User: The target is the arginine repressor from Enterobacterales.

Target sequence: MPTTTSPLKNLVLDVDHNDAVVVIHTSPGAAQLIARLLDSLGKSQGILGTIAGDDTIFVTPVQRLYRSEAA

Starting nanobody, numbered sequentially: QVQLQESGGGLVQAGGSLRLSCKASGISLSTAVMTWYRQAPGKERELVALIWPFGSTYTVDSVKGRFTISRDNVQNTVYLEMNNLKPEDTAVYYCNAFDFLTLEEYWGQGTQVTVSS

Co-folded model of the target and the binder:
């Protein structure tokens, strides 16, 4: 039985978004590791790509946003 | 304990409509990508549509214009509105969540949709 928590979940401090991207705040130094995990999930989870700094990740959806949604 | 409960499947004549629902508990739609998949007998599971925390959607070309994903953040529920159904849409439809807060993926049990000619 796998655990109910990812080993990396403790490094995620907050998840927020605007109308175009998801923003993940991490413990200092953890952003690139978590972004690498997200990139490995890729299009199967709707992720086109990520940009990571030291403690912040921007996650973008697959393909251009097909409009008429509120975003 | 995250739970995803699908409902709304059933038998429908070709050209008909169904609305599937996925009630989520233990996660928030504001931190998760919610996805509908389907799997027909003898075929691999395929993505149908997804909706992002900010409300943007993606729908695969084969059902674009016929299927619409939407959500109700108050009810914590995601919908798949299926119109002009065809026999090739017959499948078990699964609700899926990937929660950015927990970095975990969750699955519902699936709901059967059968489209008769």
């Amino acid at each position: 039985m796998p655990t109910t928590t990812s080993p990396l979940k403790n490094l995620v401090l907050d998840v927020d978004h605007n109308d175009a991207v998801v923003v993940i705040h991490t413990s200092p130094g953890a952003a690139q590791l978590i972004a690498r995990l997200l990139d490995s999930l890729g299009k199967s989870q709707g992720i086109l790509g990520t940009i990571a700094g030291d403690d912040t990740i921007f996650v973008t959806p697959v393909q251009r946003l097909y409009r008429s949604e509120a975003a | 304990q995250v739970q995803l409960q699908e409902s709304g499947g059933g038998l429908v004549q070709a050209g008909g409509s169904l609305r599937l629902s996925c009630k989520a508990s233990g996660i928030s739609l504001s931190t998760a990508v919610m996805t509908w998949y389907r799997q027909a007998p003898g075929k691999e599971r395929e993505l149908v549509a997804l909706i992002w925390p900010f409300g943007s959607t993606y729908t695969v070309d084969s059902v674009k214009g016929r299927f619409t994903i939407s959500r109700d953040n108050v009810q914590n529920t995601v919908y798949l509105e299926m119109n002009n159904l065809k026999p090739e849409d017959t499948a078990v439809y699964y609700c899926n969540a990937f929660d950015f807060l927990t970095l975990e993926e969750y699955w519902g049990q699936g709901t059967q949709v059968t489209v008769s000619s």

Model: All structures and binding outcomes here are computed rather than measured.

User: The first round puts asparagine in place of the binder's Val33, a CDR1 residue that grazes target Gln45. Is the variant predicted to be a poorer binder?

Model: No, a better one, and it becomes the template, the best design so far, on which substitutions are made. Asn33 hydrogen-bonds to the backbone of target Gln45, which valine's side chain cannot do. That probably explains the gain.

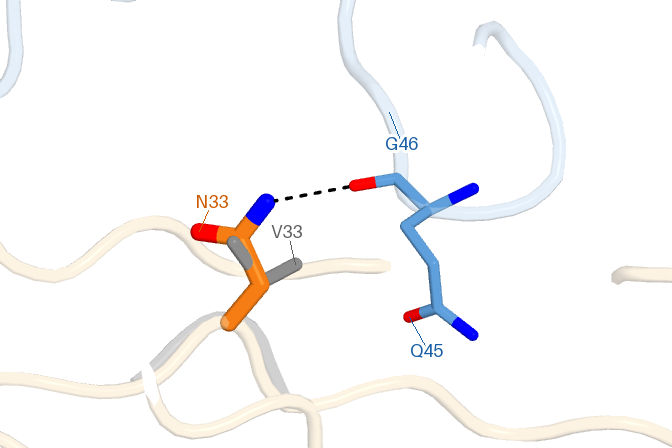
Asparagine (orange) in place of Val33 (gray), with target Gln45 and Gly46 (blue). Dashes in these pictures mark polar contacts in a single prediction; the text counts only contacts that most of the models share.

User: Next, CDR2 takes serine in place of Trp52 and lysine in place of Tyr58. The tryptophan rests on target Val22, Gly46, Ile47 and Val59 through Pro61, the tyrosine on Gln63 and Leu65. Hypothetically, would binding be worse or better?

Model: Far worse, by prediction, with no reliable placement on the target. Losing the broad tryptophan ring is a plausible cause, though the substitutions are not separated.

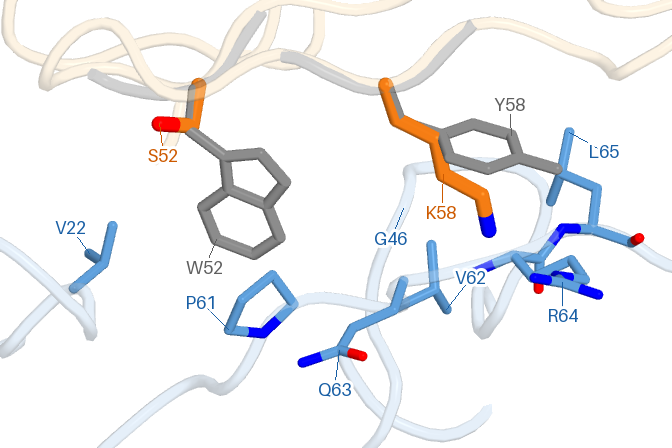
Serine and lysine in place of Trp52 and Tyr58, overlaid on the earlier pose near target Val22, Pro61 and Leu65.

User: Binder Phe54 in CDR2 lies against target His17, Asp19 through Val22, and Pro61. With leucine in its place, is binding increased, decreased or unchanged?

Model: Predicted binding is greatly decreased, and no convincing complex emerges. Leucine is also hydrophobic, so this site seems to need the ring's size or flatness.

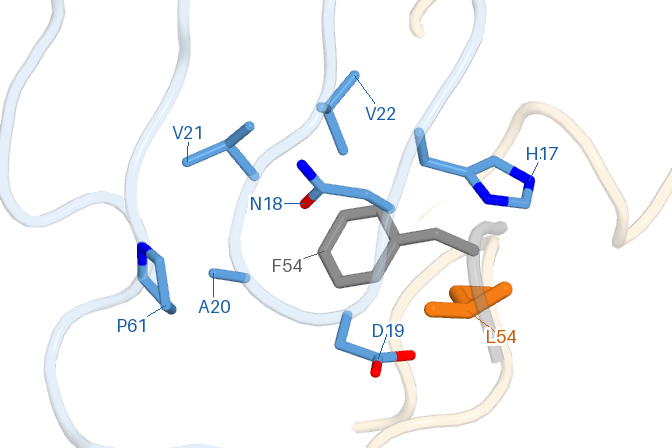
Leucine in place of Phe54, with target His17 through Val22 and Pro61.

User: In CDR3, Thr102 only brushes target Lys9. Which binds more strongly, the template or a variant with alanine there?

Model: Neither; they look equivalent in the predictions, so the template stays. Alanine makes the same marginal contact, suggesting that the hydroxyl contributes little.

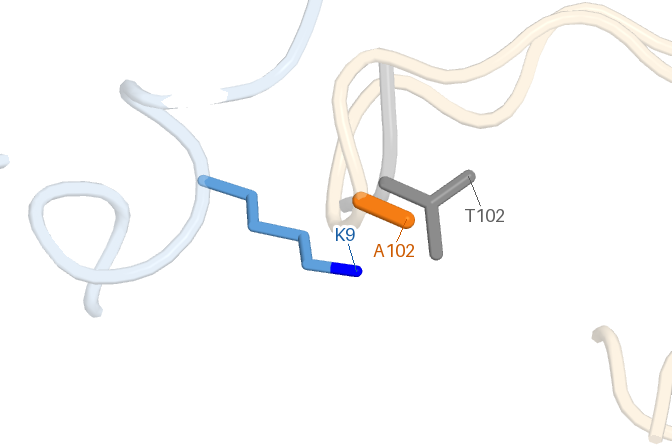
Alanine in place of Thr102, beside target Lys9.

User: Now the binder takes lysine in place of Leu50, tyrosine in place of Phe100 and aspartate in place of Leu103. Leu50, in CDR2, skims target Gly46. In CDR3, Phe100 contacts target Val15, Val22, Ile24, Leu38 and Val59, while Leu103 contacts target Leu8, Val12, Ile34 and Leu37. True or false: binding strengthens.

Model: False; modelled binding gets much weaker, leaving no trustworthy pose. Burying polar or charged groups against hydrophobic surfaces is probably costly, but no single substitution can be blamed.

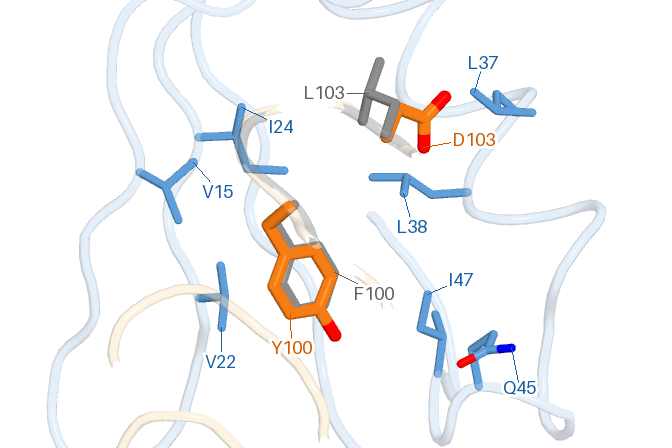
Tyrosine and aspartate in place of Phe100 and Leu103, overlaid on the earlier pose near target Val15, Ile24 and Leu37.

User: Binder Phe98 in CDR3 sits against target Leu38, Leu41 and Gln45. Is isoleucine in its place likely to strengthen binding?

Model: No, it is predicted to weaken it. Ile98 misses target Leu38, and binder Asn33 loses its backbone bond. Binder Thr35 and Tyr37 gain hydrogen bonds to target Gln45, apparently without making up for those losses.

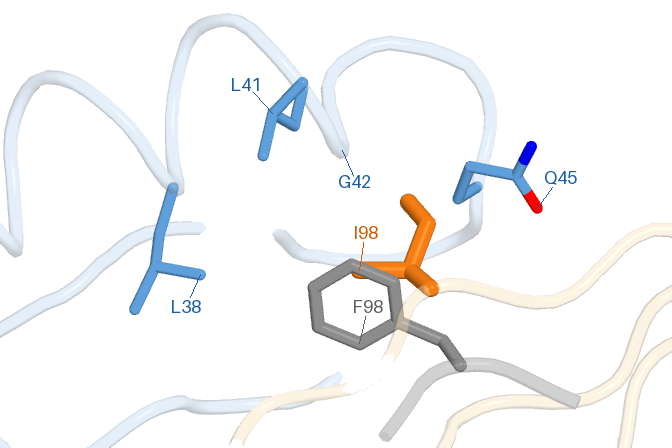
Isoleucine in place of Phe98, with target Leu38, Leu41 and Gln45.

User: Take phenylalanine in place of binder Tyr58, which touches target Gln63 and Leu65. Is this a poorer binder than the template?

Model: No, it is computed to be equivalent, and is not kept. The ring retains both contacts, so the hydroxyl seems dispensable.

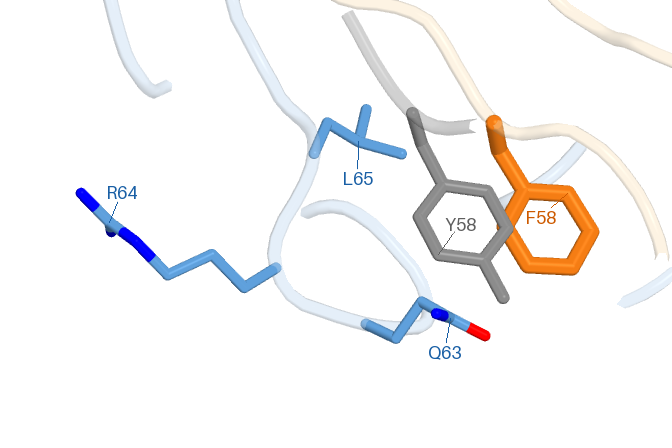
Phenylalanine in place of Tyr58, with target Gln63 through Leu65.

User: Would tyrosine in place of Asn96, a CDR3 residue just reaching target Gln45, make binding worse or better?

Model: Neither, by prediction, so Asn96 stays. Tyrosine leans on target Gln45 and hydrogen-bonds to it, but binder Phe98 and Glu105 lose their contacts with that residue. The changes may cancel out.

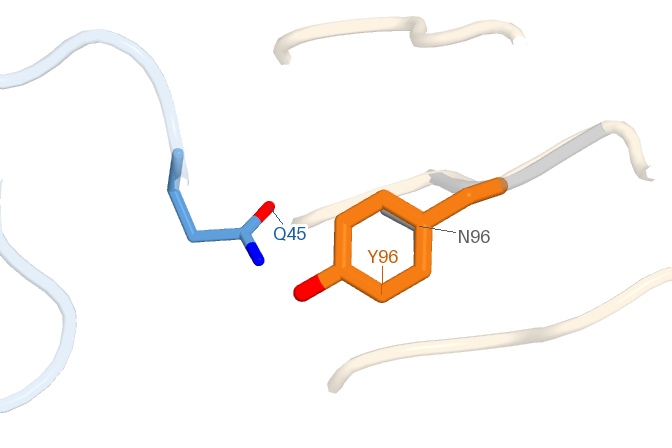
Tyrosine in place of Asn96 near target Gln45, with the old binder overlaid on the new pose.

User: This round puts valine in place of Phe98, histidine in place of Phe100 and glycine in place of Leu103. These CDR3 residues cover a hydrophobic target surface including Leu8, Val15, Leu38 and Leu41. How would you classify the effect on binding?

Model: Sharply decreased in the predictions, with no dependable pose. Smaller or more polar residues probably leave that surface poorly covered.

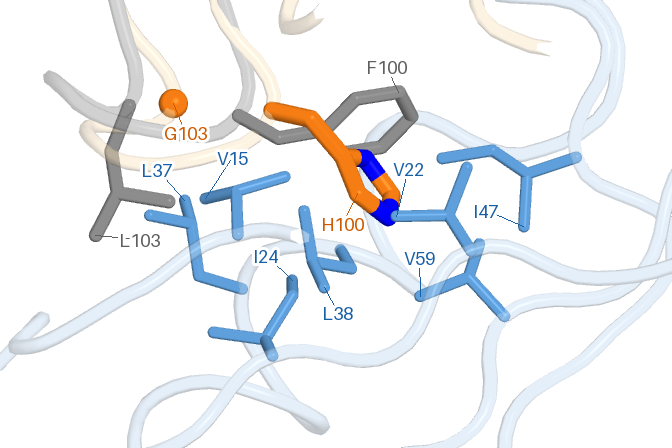
Histidine and glycine in place of Phe100 and Leu103, overlaid on the earlier pose near target Val15, Leu37 and Leu38.

User: Binder Leu103 nestles among target Leu8, Val12, Ile34 and Leu37. Rank phenylalanine in its place against the template.

Model: The template is predicted to bind far more strongly. The ring reaches target Leu38 but loses Val12. This largely helical pocket appears to favor leucine's shape, so hydrophobicity alone is probably not enough.

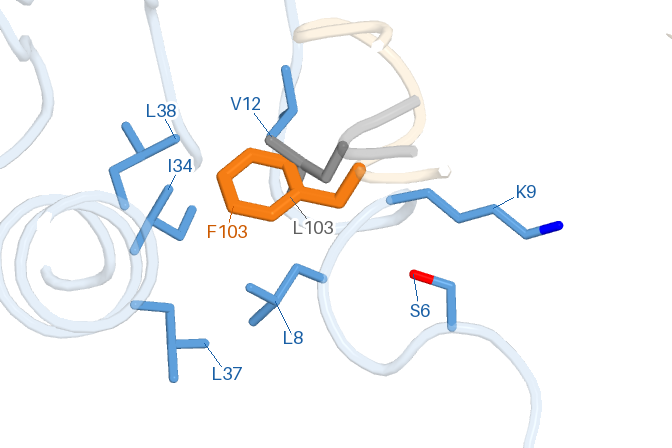
Phenylalanine in place of Leu103, with target Leu8, Val12, Ile34, Leu37 and Leu38.

User: Next come asparagine in place of binder Tyr58, which touches target Gln63 and Leu65, and glutamine in place of CDR3's Glu105, which hydrogen-bonds to target Gln45. True or false: binding strengthens.

Model: True, predicted binding improves, and both enter the template. Asn58 hydrogen-bonds to the backbone of target Gln63 and still touches Leu65, while binder Gln105 hardly reaches target Gln45. The new bond may help, as might removing a charge; their effects are not separated.

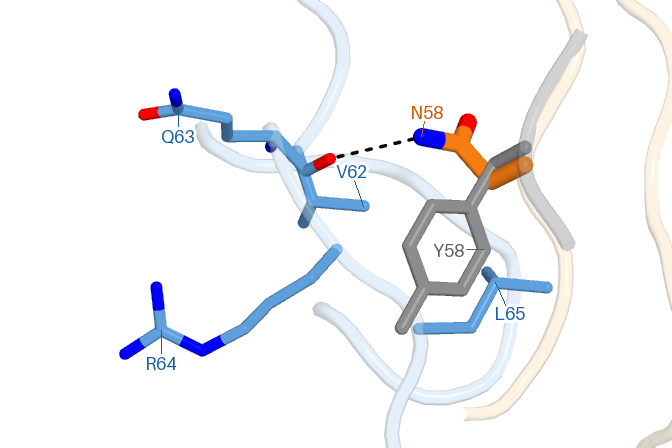
Asparagine in place of Tyr58, with target Val62 through Leu65.

User: Now CDR1 takes phenylalanine in place of Leu29, which has no consistent target contact, and valine in place of Thr31, which touches target Val15. Valine also goes in place of binder Asn58, the partner of target Gln63 and Leu65. Is stronger binding likely?

Model: Yes, it is predicted, and all three join the template. Phe29 makes no lasting contact, Val31 still meets target Val15, and Val58 lies along target Val62 through Leu65. Among other shifts, binder Glu104 gains a salt bridge with target Lys9, and binder Phe100 loses target Ile24. Closer nonpolar packing may contribute, but the credit belongs to the set.

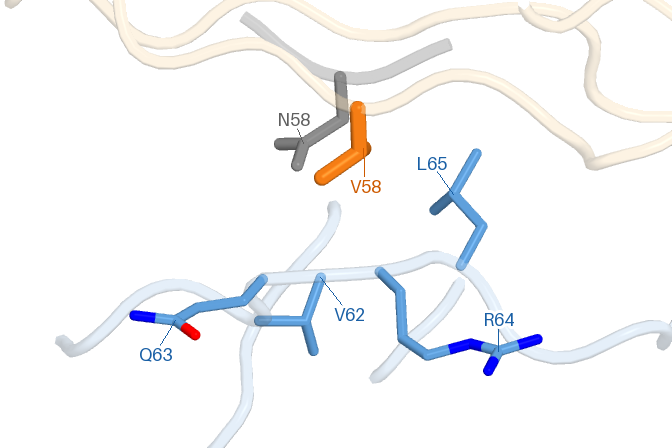
Valine in place of Asn58, with target Val62 through Leu65.

User: Consider leucine in place of binder Phe54, now spanning target His17 through Val22 and Pro61, with valine in place of CDR3's Leu101, which touches target Val15. Is this a poorer binder?

Model: Yes, far poorer as modelled. Val101 keeps its contact, but Leu54 reaches only target His17 through Asp19. That shrunken footprint is the likelier cause.

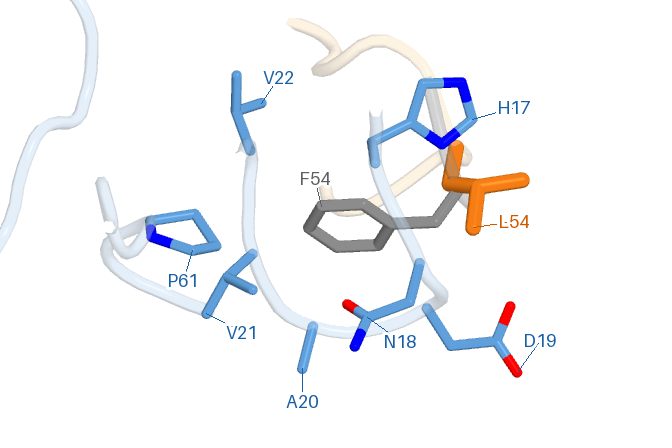
Leucine in place of Phe54, with target His17 through Val22 and Pro61.

User: Binder Pro53 in CDR2 meets target His17 and Val22, and binder Leu103 fills the pocket around target Val12 and Ile34. Would leucine in place of Pro53 and alanine in place of Leu103 make binding worse or better?

Model: Much worse, by prediction. Leu53 keeps both contacts, while Ala103 merely grazes target Leu8 and Leu37. Binder Phe54 and Phe100 also lose some contact. An underfilled pocket, a less rigid CDR2 or both could be responsible.

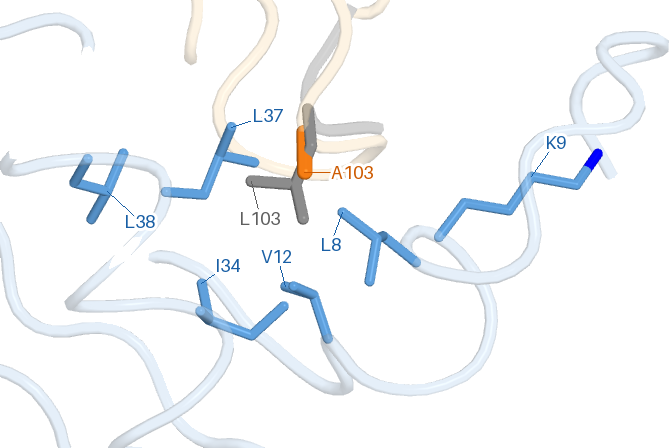
Alanine in place of Leu103, with target Leu8, Val12, Ile34 and Leu37.

User: Leucine in place of binder Phe54 now comes alone on this template, replacing the ring against target His17 through Val22 and Pro61. Is binding increased, decreased or unchanged?

Model: Computed binding is greatly decreased. Leucine loses target Asn18, Val22 and Pro61. Seeing this on two templates supports the inference that the ring is needed to span the site.

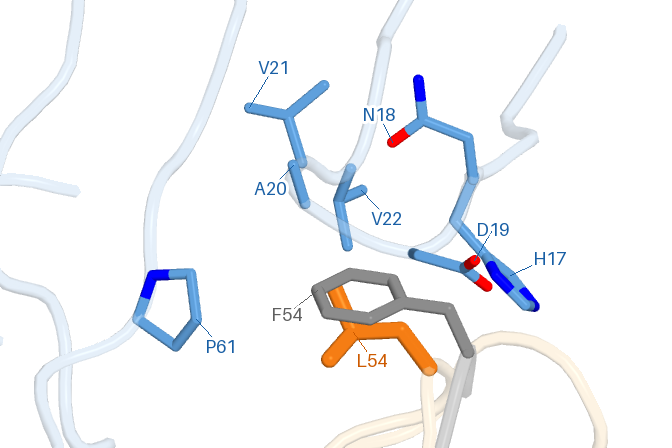
Leucine alone in place of Phe54, with target His17 through Val22 and Pro61.

User: CDR2 next takes aspartate in place of Pro53, which contacts target His17 and Val22, and isoleucine in place of Thr59, which skims target Leu65. Which binds more strongly, variant or template?

Model: The template, by a wide predicted margin. Asp53 loses target Val22, Ile59 stays peripheral, and the salt bridge to target Lys9 disappears. A charge may suit this partly nonpolar spot poorly, or the loop may need proline's rigidity, though neither substitution is isolated.

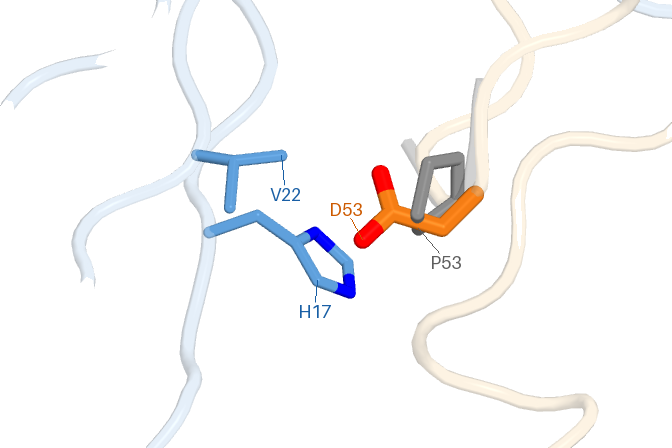
Aspartate in place of Pro53, with target His17 and Val22.

User: The binder now takes glycine in place of Asn33, which bonds to the backbone of target Gln45, and leucines in place of Phe98 and Phe100, which together cover target Val15, Val22, Leu38, Leu41, Gln45 and Val59. True or false: binding strengthens.

Model: False; it is expected to be far weaker. The backbone bond vanishes, neither leucine reaches target Leu38, and Leu100 also misses target Val59. These losses probably add up.

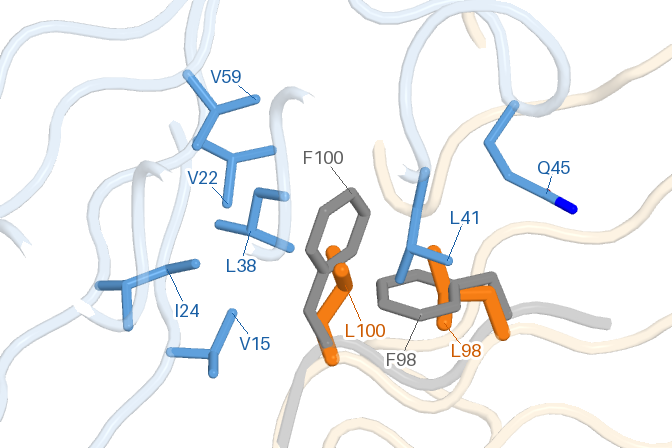
Leucines in place of Phe98 and Phe100, with target Val15, Val22, Leu38, Leu41 and Val59.

User: Take isoleucine in place of binder Val31, against target Val15, and threonine in place of binder Val58, along target Val62 through Leu65. Is that likely to strengthen binding?

Model: No, predicted binding weakens. Ile31 keeps its contact, but Thr58 only brushes target Val62. Lost packing is a plausible cause, though the bulkier isoleucine may also matter.

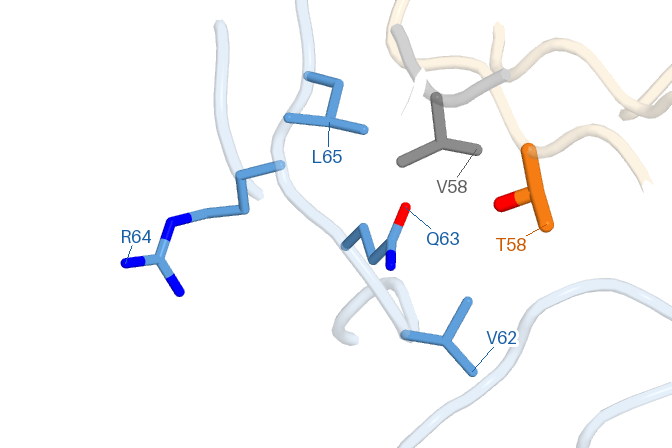
Threonine in place of Val58, with target Val62 through Leu65.

User: Which design is best overall?

Model: The template from round twelve, predicted to bind far better than the start, with a confidently modelled interface. It carries phenylalanine in place of Leu29, valine in place of Thr31, asparagine in place of Val33, valine in place of Tyr58 and glutamine in place of Glu105.

Its sequence: QVQLQESGGGLVQAGGSLRLSCKASGISFSVANMTWYRQAPGKERELVALIWPFGSTVTVDSVKGRFTISRDNVQNTVYLEMNNLKPEDTAVYYCNAFDFLTLEQYWGQGTQVTVSS

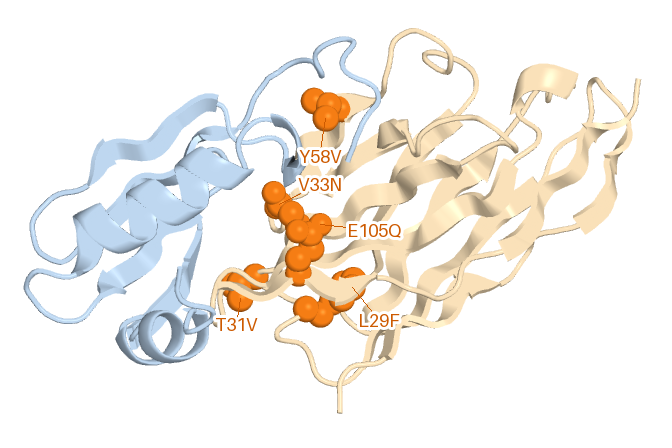
The whole complex, with the target pale blue, the binder pale orange and side chains that differ from the start as orange spheres.

User: What does this target want from a binder?

Model: The predictions favor closely fitted hydrophobic side chains. In CDR2, that means Trp52, Pro53 and especially aromatic Phe54, covering the target around His17, Val22 and Pro61. In CDR3, it means the rings of Phe98 and Phe100 around target Leu38, plus Leu103 in the pocket beside target Val12 and Ile34.

Around that core, they favor a hydrogen-bonding asparagine at binder position 33, reaching the backbone of target Gln45. Binder position 58 accepts several side chains, with valine in the best combination, and position 102 tolerates alanine.

They argue against shrinking the core aromatics, making binder Leu103 larger or smaller, or putting polar and charged groups into the core, although several of these warnings rest on combined substitutions.